Designing an antibody against a DUF1905 domain-containing protein

The target is a bacterial DUF1905 domain-containing protein: MKLIEWEVSEDSYQEQIIIPKEIRDLAGEEGISTEVKQKTAVEILNLNTGESYSGRLAITGTNQLYLPVEIQKMLKGSGQIRIRLL

The starting antibody Fv, numbered sequentially along each chain, is: VH: EVQLQQSGTVLARPGTSVKMSCKASGYTYTYSTIHWVKQRPGQGLEWIGSIYLLNLNTNYKQKFKGKAKLTAVTSASTAYMEVNSLTNEDSAVYYCTRRELVRASWYWGQGTLVTVSA VL: DIQMTQTTSSLSASLGDRVTIGCRASQDIKDYLNWYQQKPDGAVRLLIYYATNLHSGVPSRFSGSGSGTHFSLTISNLEQEDIGTYFCHQHLITLSTFGSGTKLEIK

Predicted complex (target, then binder):
């Protein structure tokens, strides 16, 4: 199974989350593109609440995953999340 | 492949503290968390807490808040757990486990045996 | 807290048997469940991640199934090296919990 995940722990989540270089490199080895595009398949889990989002999000030219406001609200109060690229 | 090497067996007196280590070898990523788990003799596994390696944020099971302290030196790929005010109830094997990014792997250390006796 | 229940505390089986170990979660944990083997010497290794995925280097006679609240680990063609205790683990939330374990013995 193609599965690339990482964790982020922040005091508050903004509209974008960086995709670290190590993650981009590993994704490339597994055939998962992290290039700038309209949508990429992700799953985002709030590890404090167990709530998750599964869908497609944009990757920006600054190697960041764009978080729409409804996802930012899901992450409110979260100290730790897990992001899966699919 | 990640290997987790834990520090050696500790024989301790009640009321003292112990600090144990968990060192990762092989390629690792800082965007992950080290978890600590307690197992008393003949018992199951009990989660103690975790530490996120990039910013050192911690989470603890309520009963271990103030009892266990998690720290790490990310540049040395080493996490630490200190258990204070030792009693017989703290006699256990303590494991570290680290979730790694490739295929959601979870690697376990060999465990550190702590024996508390008068 | 999410409680993980393994109702069978021990199992005795013969070489070549197929055994199934169950695990139940007190609430929906989707596929955020792992299976571990603990050898008699205490060594712990991952067998199955995300409920159904075989970890690298684990023999294909191990398989996992289920989602939500009901999960199973199946060991086909039981071998002597399979002696140990098997734990399920929920990792939906940071406060992880484990099943109480199922000890497997070969008779």
């Amino acid at each position: 199974m193609k599965l690339i995940e990482w964790e982020v722990s922040e005091d508050s989540y903004q509209e974008q989350i960086i995709i670290p270089k190590e993650i981009r490199d590993l994704a490339g080895e597994e055939g998962i593109s992290t290039e700038v595009k309209q949508k990429t398949a992700v799953e985002i889990l709030n590890l404090n609440t167990g709530e998750s989002y599964s869908g497609r999000l944009a990757i920006t030219g600054t190697n960041q995953l764009y978080l729409p406001v409804e996802i930012q609200k899901m992450l409110k109060g979260s100290g730790q999340i897990r992001i899966r690229l699919l | 492949e990640v290997q987790l090497q834990q520090s050696g067996t500790v024989l301790a007196r009640p009321g003292t503290s112990v600090k144990m280590s968990c060192k990762a070898s092989g390629y690792t990523y800082t965007y992950s968390t080290i978890h600590w788990v307690k197992q008393r003799p003949g018992q199951g596994l009990e989660w103690i807490g975790s530490i996120y390696l990039l910013n050192l944020n911690t989470n603890y099971k309520q009963k271990f808040k103030g009892k266990a302290k998690l720290t790490a030196v990310t540049s040395a790929s080493t996490a630490y757990m200190e258990v204070n005010s030792l009693t017989n109830e703290d006699s256990a094997v303590y494991y570290c486990t680290r979730r790694e990014l490739v295929r959601a792997s979870w690697y376990w250390g060999q465990g550190t045996l702590v024996t508390v006796s008068a | 807290d999410i409680q993980m229940t393994q109702t069978t505390s021990s199992l005795s089986a013969s070489l070549g048997d197929r055994v199934t170990i169950g695990c139940r979660a007190s609430q929906d944990i989707k596929d955020y469940l792992n299976w571990y083997q603990q050898k008699p010497d205490g060594a712990v290794r991952l067998l199955i991640y995300y409920a159904t995925n075989l970890h690298s280097g684990v023999p294909s006679r191990f398989s996992g199934s289920g989602s939500g609240t009901h999960f199973s680990l199946t060991i086909s063609n039981l071998e002597q090296e399979d002696i140990g205790t098997y734990f399920c683990h929920q990792h939906l939330i940071t406060l992880s919990t484990f099943g109480s374990g199922t000890k497997l013995e070969i008779k």

All structures here are modelled, and every statement about binding is a prediction drawn from them rather than a measurement.

1. Heavy-chain Y52->T with light-chain I93->L likely leaves complex formation about unchanged from the baseline, meaning the best design so far. In CDR-H2, Y52 lies against target E7, V8 and S9 and hydrogen-bonds to the E7 backbone, whereas the shorter threonine only grazes target Q80. In CDR-L3, leucine rests on target T49, where isoleucine rested on L47. Several heavy-chain hydrogen bonds disappear, while light-chain T94 gains one to target Q80, which may partly compensate. The starting design remains the baseline.

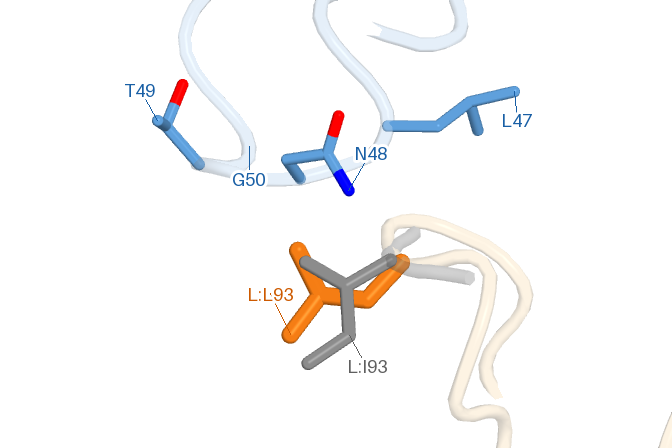
Light-chain I93->L near target L47, N48, T49 and G50, with the old side chain gray, the new one orange and target residues blue. These views use one predicted model apiece and draw its polar contacts as dashes; the discussion ignores those that don't recur across predictions.

2. Once heavy-chain Y52->W and V102->D and light-chain Y50->I and I93->M are made, the predicted interaction is severely undermined. No reliable complex emerges, so we can reason only from the old contacts. Aspartate puts a charge where CDR-H3 V102 met hydrophobic target L26. Isoleucine cannot make the hydrogen bonds from CDR-L2 Y50 to target E5 and R84. Either could be costly, as could the other two replacements, and none is kept.

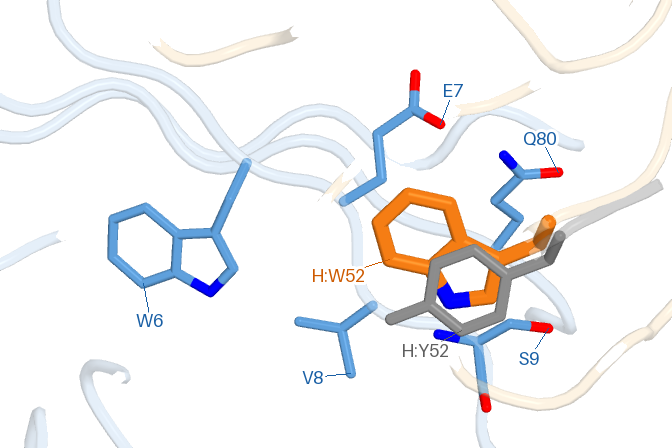
Heavy-chain Y52->W laid onto the earlier pose, near target W6, E7, V8, S9 and Q80.

3. Following heavy-chain Y27->I, Y29->E and Y52->S and light-chain Y32->F, the antibody is expected to bind far more weakly. The model cannot place it with confidence. In CDR-H1, Y29 lay against target E22 and L26, so glutamate there could bring two negative charges together. In CDR-L1, phenylalanine lacks the hydroxyl with which Y32 hydrogen-bonds to target E43. These are plausible causes, but the variant isolates neither, and the baseline stands.

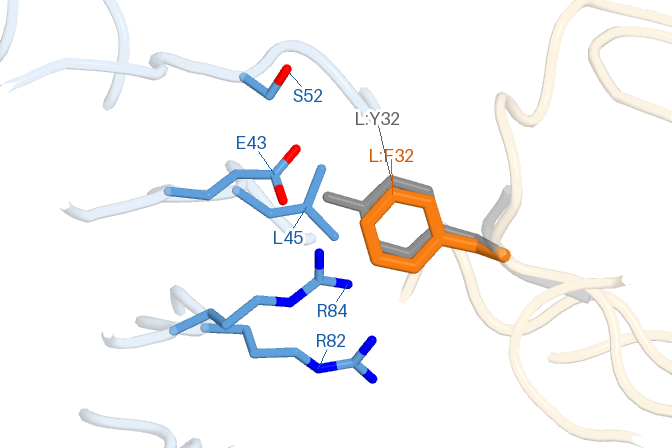
Light-chain Y32->F near target E43, L45, S52, R82 and R84.

4. For binding to the target, heavy-chain Y52->F and R99->E with light-chain D31->N and H91->S are predicted to be very harmful. Again there is no trustworthy pose. In the baseline, CDR-H3 R99 forms salt bridges with target E5 and E7, so reversing its charge could turn attraction into repulsion. Light-chain H91 also hydrogen-bonds to target R82, which serine may be too short to reach. All four replacements are dropped.

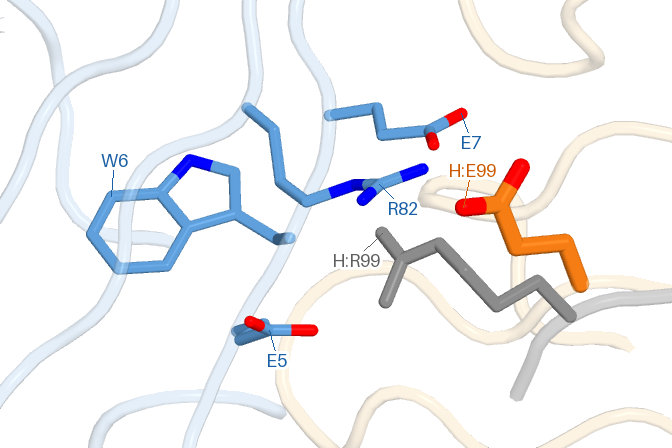
Heavy-chain R99->E laid onto the earlier pose, near target E5, W6, E7 and R82.

5. Predicted binding after light-chain H55->Q is about the same. This CDR-L2 position makes no lasting contact with the target as either residue, which probably explains the tolerance. Elsewhere, heavy-chain Y29 slips off target E22 at no evident cost. The baseline keeps its histidine.

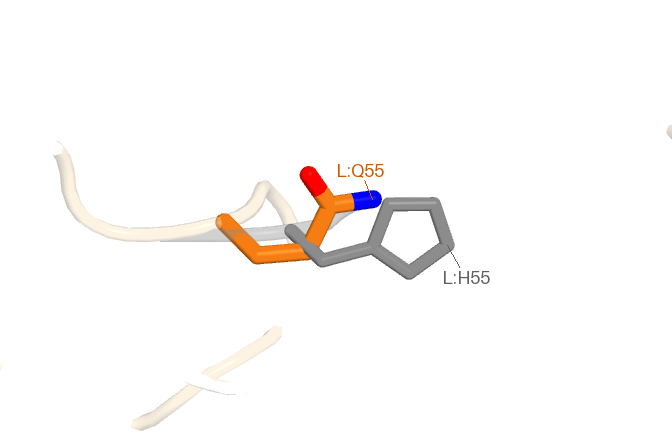
Light-chain H55->Q, with no target residue close enough to be drawn.

6. Heavy-chain R99->S likely disfavors complex formation. Arginine pairs with target E5 and E7, although it also lies against the like-charged target R82. Serine reaches none of them. The neighboring heavy-chain L101 and V102 find new contacts, but heavy-chain Y31 and R103 lose backbone hydrogen bonds to target E7 and L3. The inference is that this small residue, introduced alone, gives up more than the rearranged loop recovers. It is not kept.

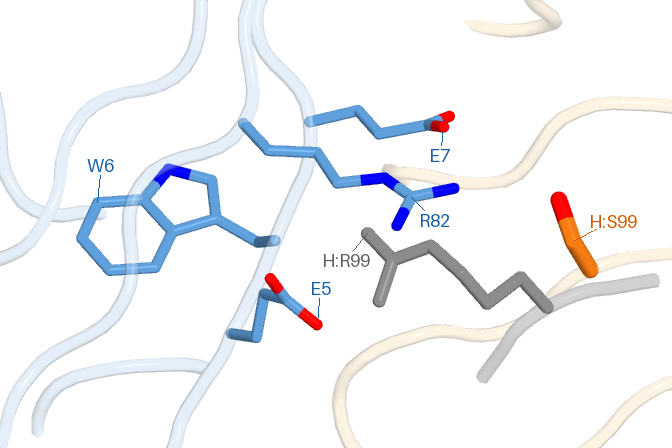
Heavy-chain R99->S near target E5, W6, E7 and R82.

7. Once heavy-chain Y31->W is made, the modelled interaction stays at about the baseline level. Like tyrosine, tryptophan in this CDR-H1 position rests on target W6 and P20 and makes a backbone hydrogen bond with target E7. Light-chain contacts shift a little, including the loss of the Y50 hydrogen bond to target R84. The site appears to accept either aromatic ring without rewarding the larger one, so tyrosine stays.

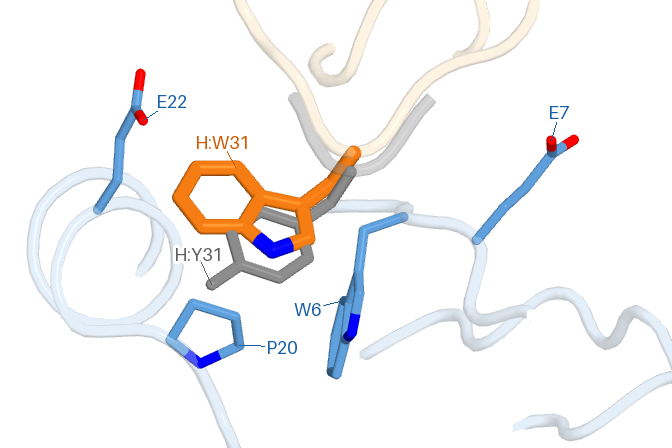
Heavy-chain Y31->W near target W6, E7, P20 and E22.

8. Following heavy-chain Y29->T, the antibody is predicted to bind more strongly. Tyrosine lay against E22 and L26 on the target helix, whereas threonine hydrogen-bonds to E22. Heavy-chain Y27, previously at the fringe, now also hydrogen-bonds to target E22 and covers L26. The smaller residue seems to give the acidic side chain a polar partner while making room for the neighboring ring. Heavy-chain N55 loses its hydrogen bond to target S9, evidently an affordable loss. This variant becomes the baseline.

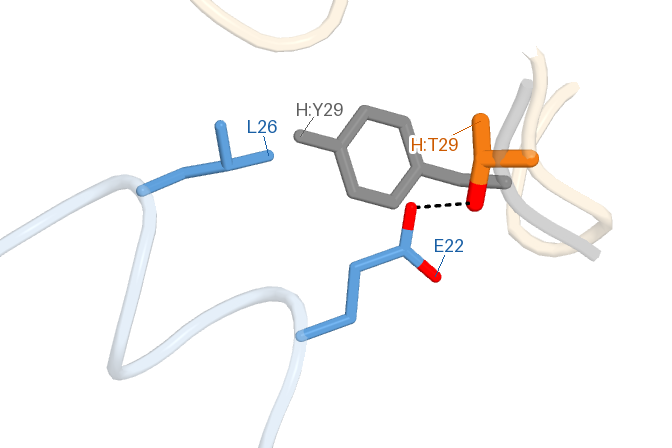
Heavy-chain Y29->T near target E22 and L26.

9. For binding to the target, light-chain Y50->E is computed to be very harmful. Tyrosine spans target L3, E5 and R84 and hydrogen-bonds to E5. Glutamate gains a salt bridge with R84, but it leaves L3 and sits close to the negative E5. In this setting, repulsion and lost packing probably outweigh the new ion pair. A charge has to suit all of its neighbors. The baseline is unchanged.

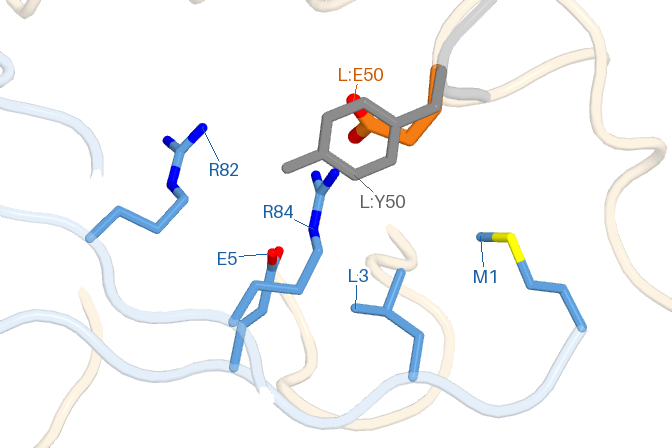
Light-chain Y50->E near target M1, L3, E5, R82 and R84.

10. Binding after heavy-chain R99->Q and L101->P is predicted to be stronger. Glutamine only brushes target E5 and R82, giving up the salt bridges but also ending the like-charge encounter with R82. Proline keeps leucine's backbone hydrogen bond with target E5 and rests on I4 instead of W6 and L26. Heavy-chain R103 gains packing against target E30, and light-chain K30 and Y32 against target S52 and E43. Proline may steady CDR-H3 along the target strand, though neither replacement can be credited alone. The salt bridges lost in variant 6 are thus dispensable in this combination, which becomes the baseline.

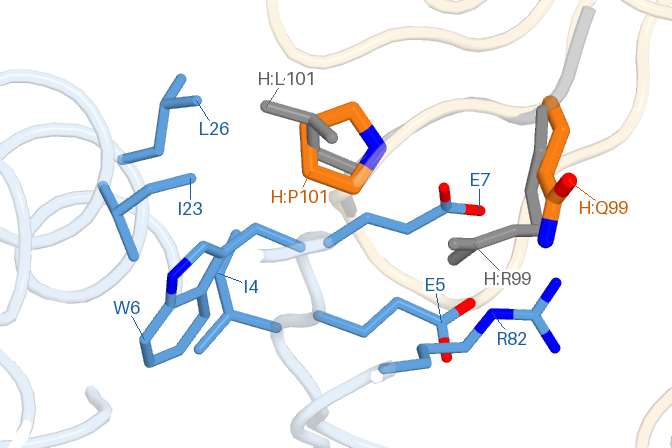
Heavy-chain L101->P and R99->Q near target I4, E5, W6, E7, I23, L26 and R82.

11. Heavy-chain Y27->E and V102->I with light-chain Y49->S and Y50->F likely disfavor complex formation. Glutamate abandons the contact Y27 made with target L26, and heavy-chain T29 loses its hydrogen bond to target E22. Isoleucine touches the same target residues as valine: I4, L26 and E30. In the light-chain framework, serine loses the hold Y49 had on target M1 and L3. Phenylalanine next door packs against target M1, L3 and R84 but cannot hydrogen-bond to E5. The looser grip on the helix is one plausible cause, and nothing is carried forward.

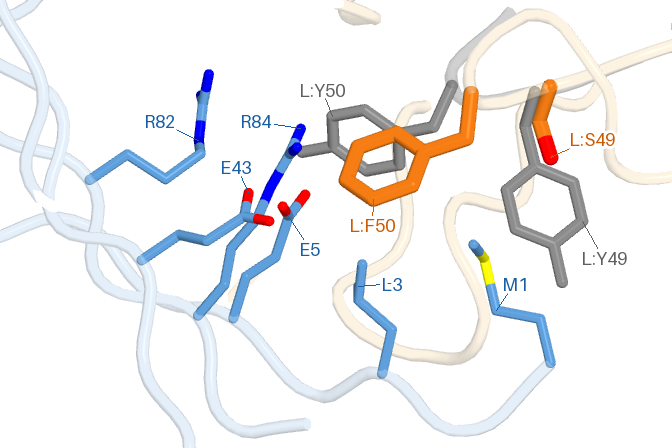
Light-chain Y50->F and Y49->S near target M1, L3, E5, E43, R82 and R84.

12. Once heavy-chain L56->G and light-chain Y50->E are made, the predicted interaction is undermined. The CDR-H2 position 56 has no steady target contact before or after. The antibody, however, docks differently, with light-chain E50 against target K39 and in a salt bridge with target R56, away from the L3, E5 and R84 patch that tyrosine occupied. As in variant 9, glutamate may fit that patch poorly with the surrounding light-chain residues as they are. The baseline stands.

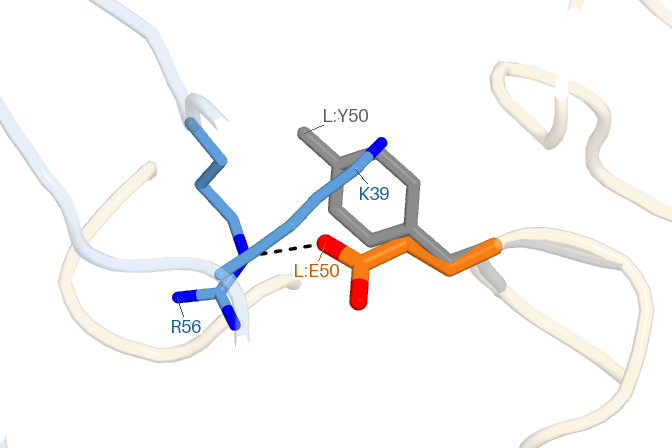
Light-chain Y50->E near target K39 and R56, with the old binder laid onto the new pose.

13. Following heavy-chain T29->Y and P101->M, the antibody is expected to bind much more weakly. Tyrosine returns to target E22 and L26, and heavy-chain Y27 loses L26, although heavy-chain T30 picks up a hydrogen bond to E22. Methionine keeps the backbone hydrogen bond with target E5 but packs on E5 and W6 instead of I4. Heavy-chain V102 and R103 both stop packing against target E30. The result is consistent with threonine and proline helping to seat their loops against the helix, and both stay in the baseline.

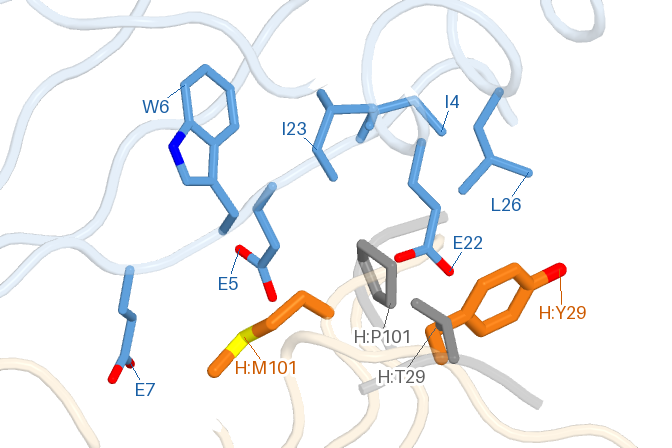
Heavy-chain P101->M and T29->Y near target I4, E5, W6, E7, E22, I23 and L26.

14. For binding to the target, heavy-chain L56->G with light-chain Y49->S, Y50->E and T52->S is predicted to be beneficial. Heavy-chain G56 and light-chain S52, like the residues they replace, make no steady contact, and light-chain S49 gives up target M1 and L3. Light-chain E50 now touches target M1 and forms a salt bridge with R84, without the close approach to E5 seen in variant 9. Light-chain Y32 also packs against target R84. Only the two serines distinguish this variant from variant 12, so one or both make the difference. Perhaps removing the bulky Y49 lets glutamate settle more favorably. All four replacements enter the baseline.

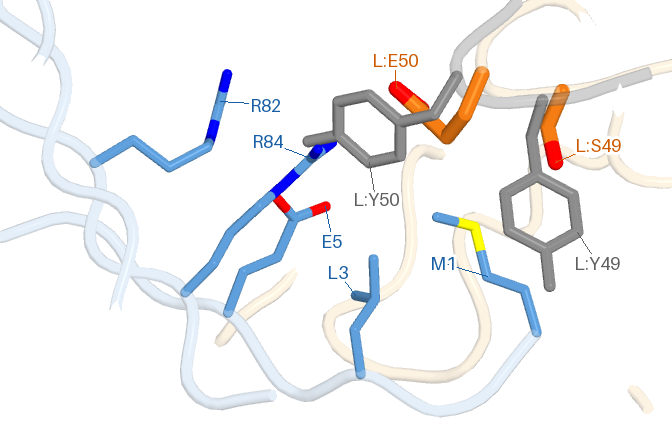
Light-chain Y50->E and Y49->S near target M1, L3, E5, R82 and R84.

15. Modelled binding after heavy-chain T33->I is far weaker. This CDR-H1 threonine only grazes target E7 and R82, yet with isoleucine the antibody takes a different pose, in which the new side chain meets target S54. The slight original contacts do not explain so large an effect. A bulkier, nonpolar group may fit badly beside those charged residues, or may disturb the antibody's own loops. Threonine is retained.

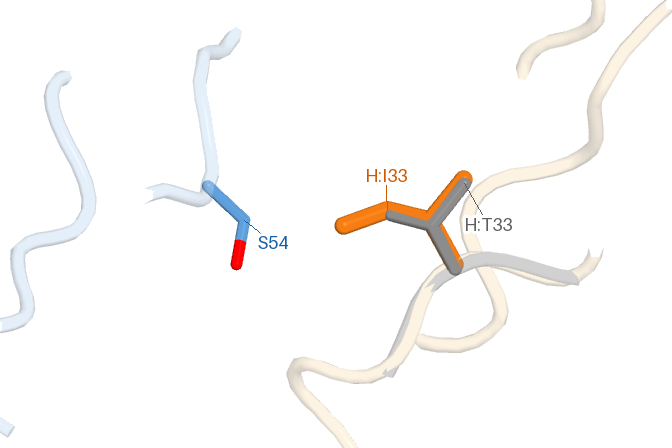
Heavy-chain T33->I near target S54, with the old binder laid onto the new pose.

16. Heavy-chain Y27->F and T29->Q with light-chain N53->L and L92->F likely disfavor complex formation severely. No dependable pose is found. The heavy-chain replacements remove the hydroxyls that hydrogen-bond to target E22. Light-chain N53 had rested on target M1, and light-chain L92 on target L45 and G50, where a rigid ring might crowd the surface. The causes cannot be separated, and the variant is discarded.

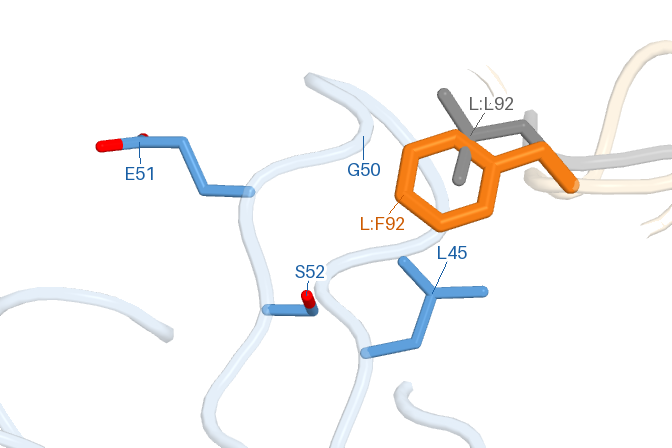
Light-chain L92->F laid onto the earlier pose, near target L45, G50, E51 and S52.

The best design overall is variant 14, which has a confidently modelled interface and is predicted to bind far better than the start. It carries heavy-chain Y29->T, L56->G, R99->Q and L101->P and light-chain Y49->S, Y50->E and T52->S.

Its sequence is: VH: EVQLQQSGTVLARPGTSVKMSCKASGYTTTYSTIHWVKQRPGQGLEWIGSIYLLNGNTNYKQKFKGKAKLTAVTSASTAYMEVNSLTNEDSAVYYCTRQEPVRASWYWGQGTLVTVSA VL: DIQMTQTTSSLSASLGDRVTIGCRASQDIKDYLNWYQQKPDGAVRLLISEASNLHSGVPSRFSGSGSGTHFSLTISNLEQEDIGTYFCHQHLITLSTFGSGTKLEIK

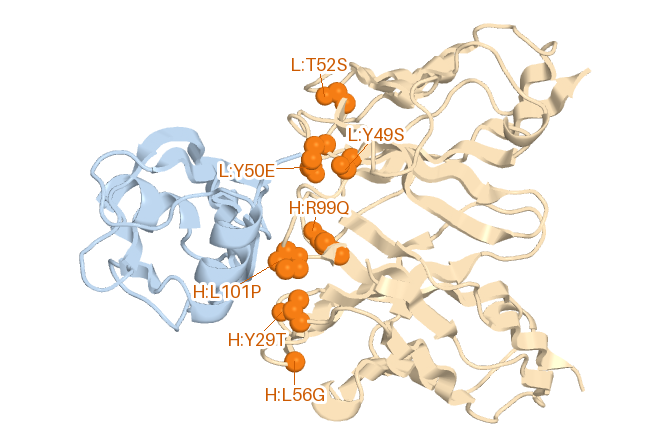
The final complex, with the target pale blue, the binder pale orange and side chains that differ from the start shown as orange spheres.

On the target helix, the predictions favor hydroxyl partners for E22, from heavy-chain Y27 and T29, and nonpolar cover for L26, from heavy-chain Y27 and V102. A positive heavy-chain R103 pairs with target E30. Along the target's first strand, they favor backbone hydrogen bonds from heavy-chain P101 to E5 and from R103 to the adjoining L3, with Q99 accompanying the proline. An aromatic residue at heavy-chain 31 covers target W6 and P20.

On the light-chain side, the favored design has Y32 hydrogen-bonding to target E43, aliphatic L92 and I93 against target L45 and L47, and the T94 backbone bonding to L47. Light-chain E50 is a good partner for target R84 only in the variant that also has light-chain S49 and S52.

The predictions argue against introducing that glutamate alone, restoring heavy-chain Y29, shortening heavy-chain R99 to serine by itself, or placing isoleucine at heavy-chain 33. More tentatively, since the evidence comes from combined replacements, they discourage acidic residues at heavy-chain 27, 29, 99 and 102, which face a target surface already rich in glutamate.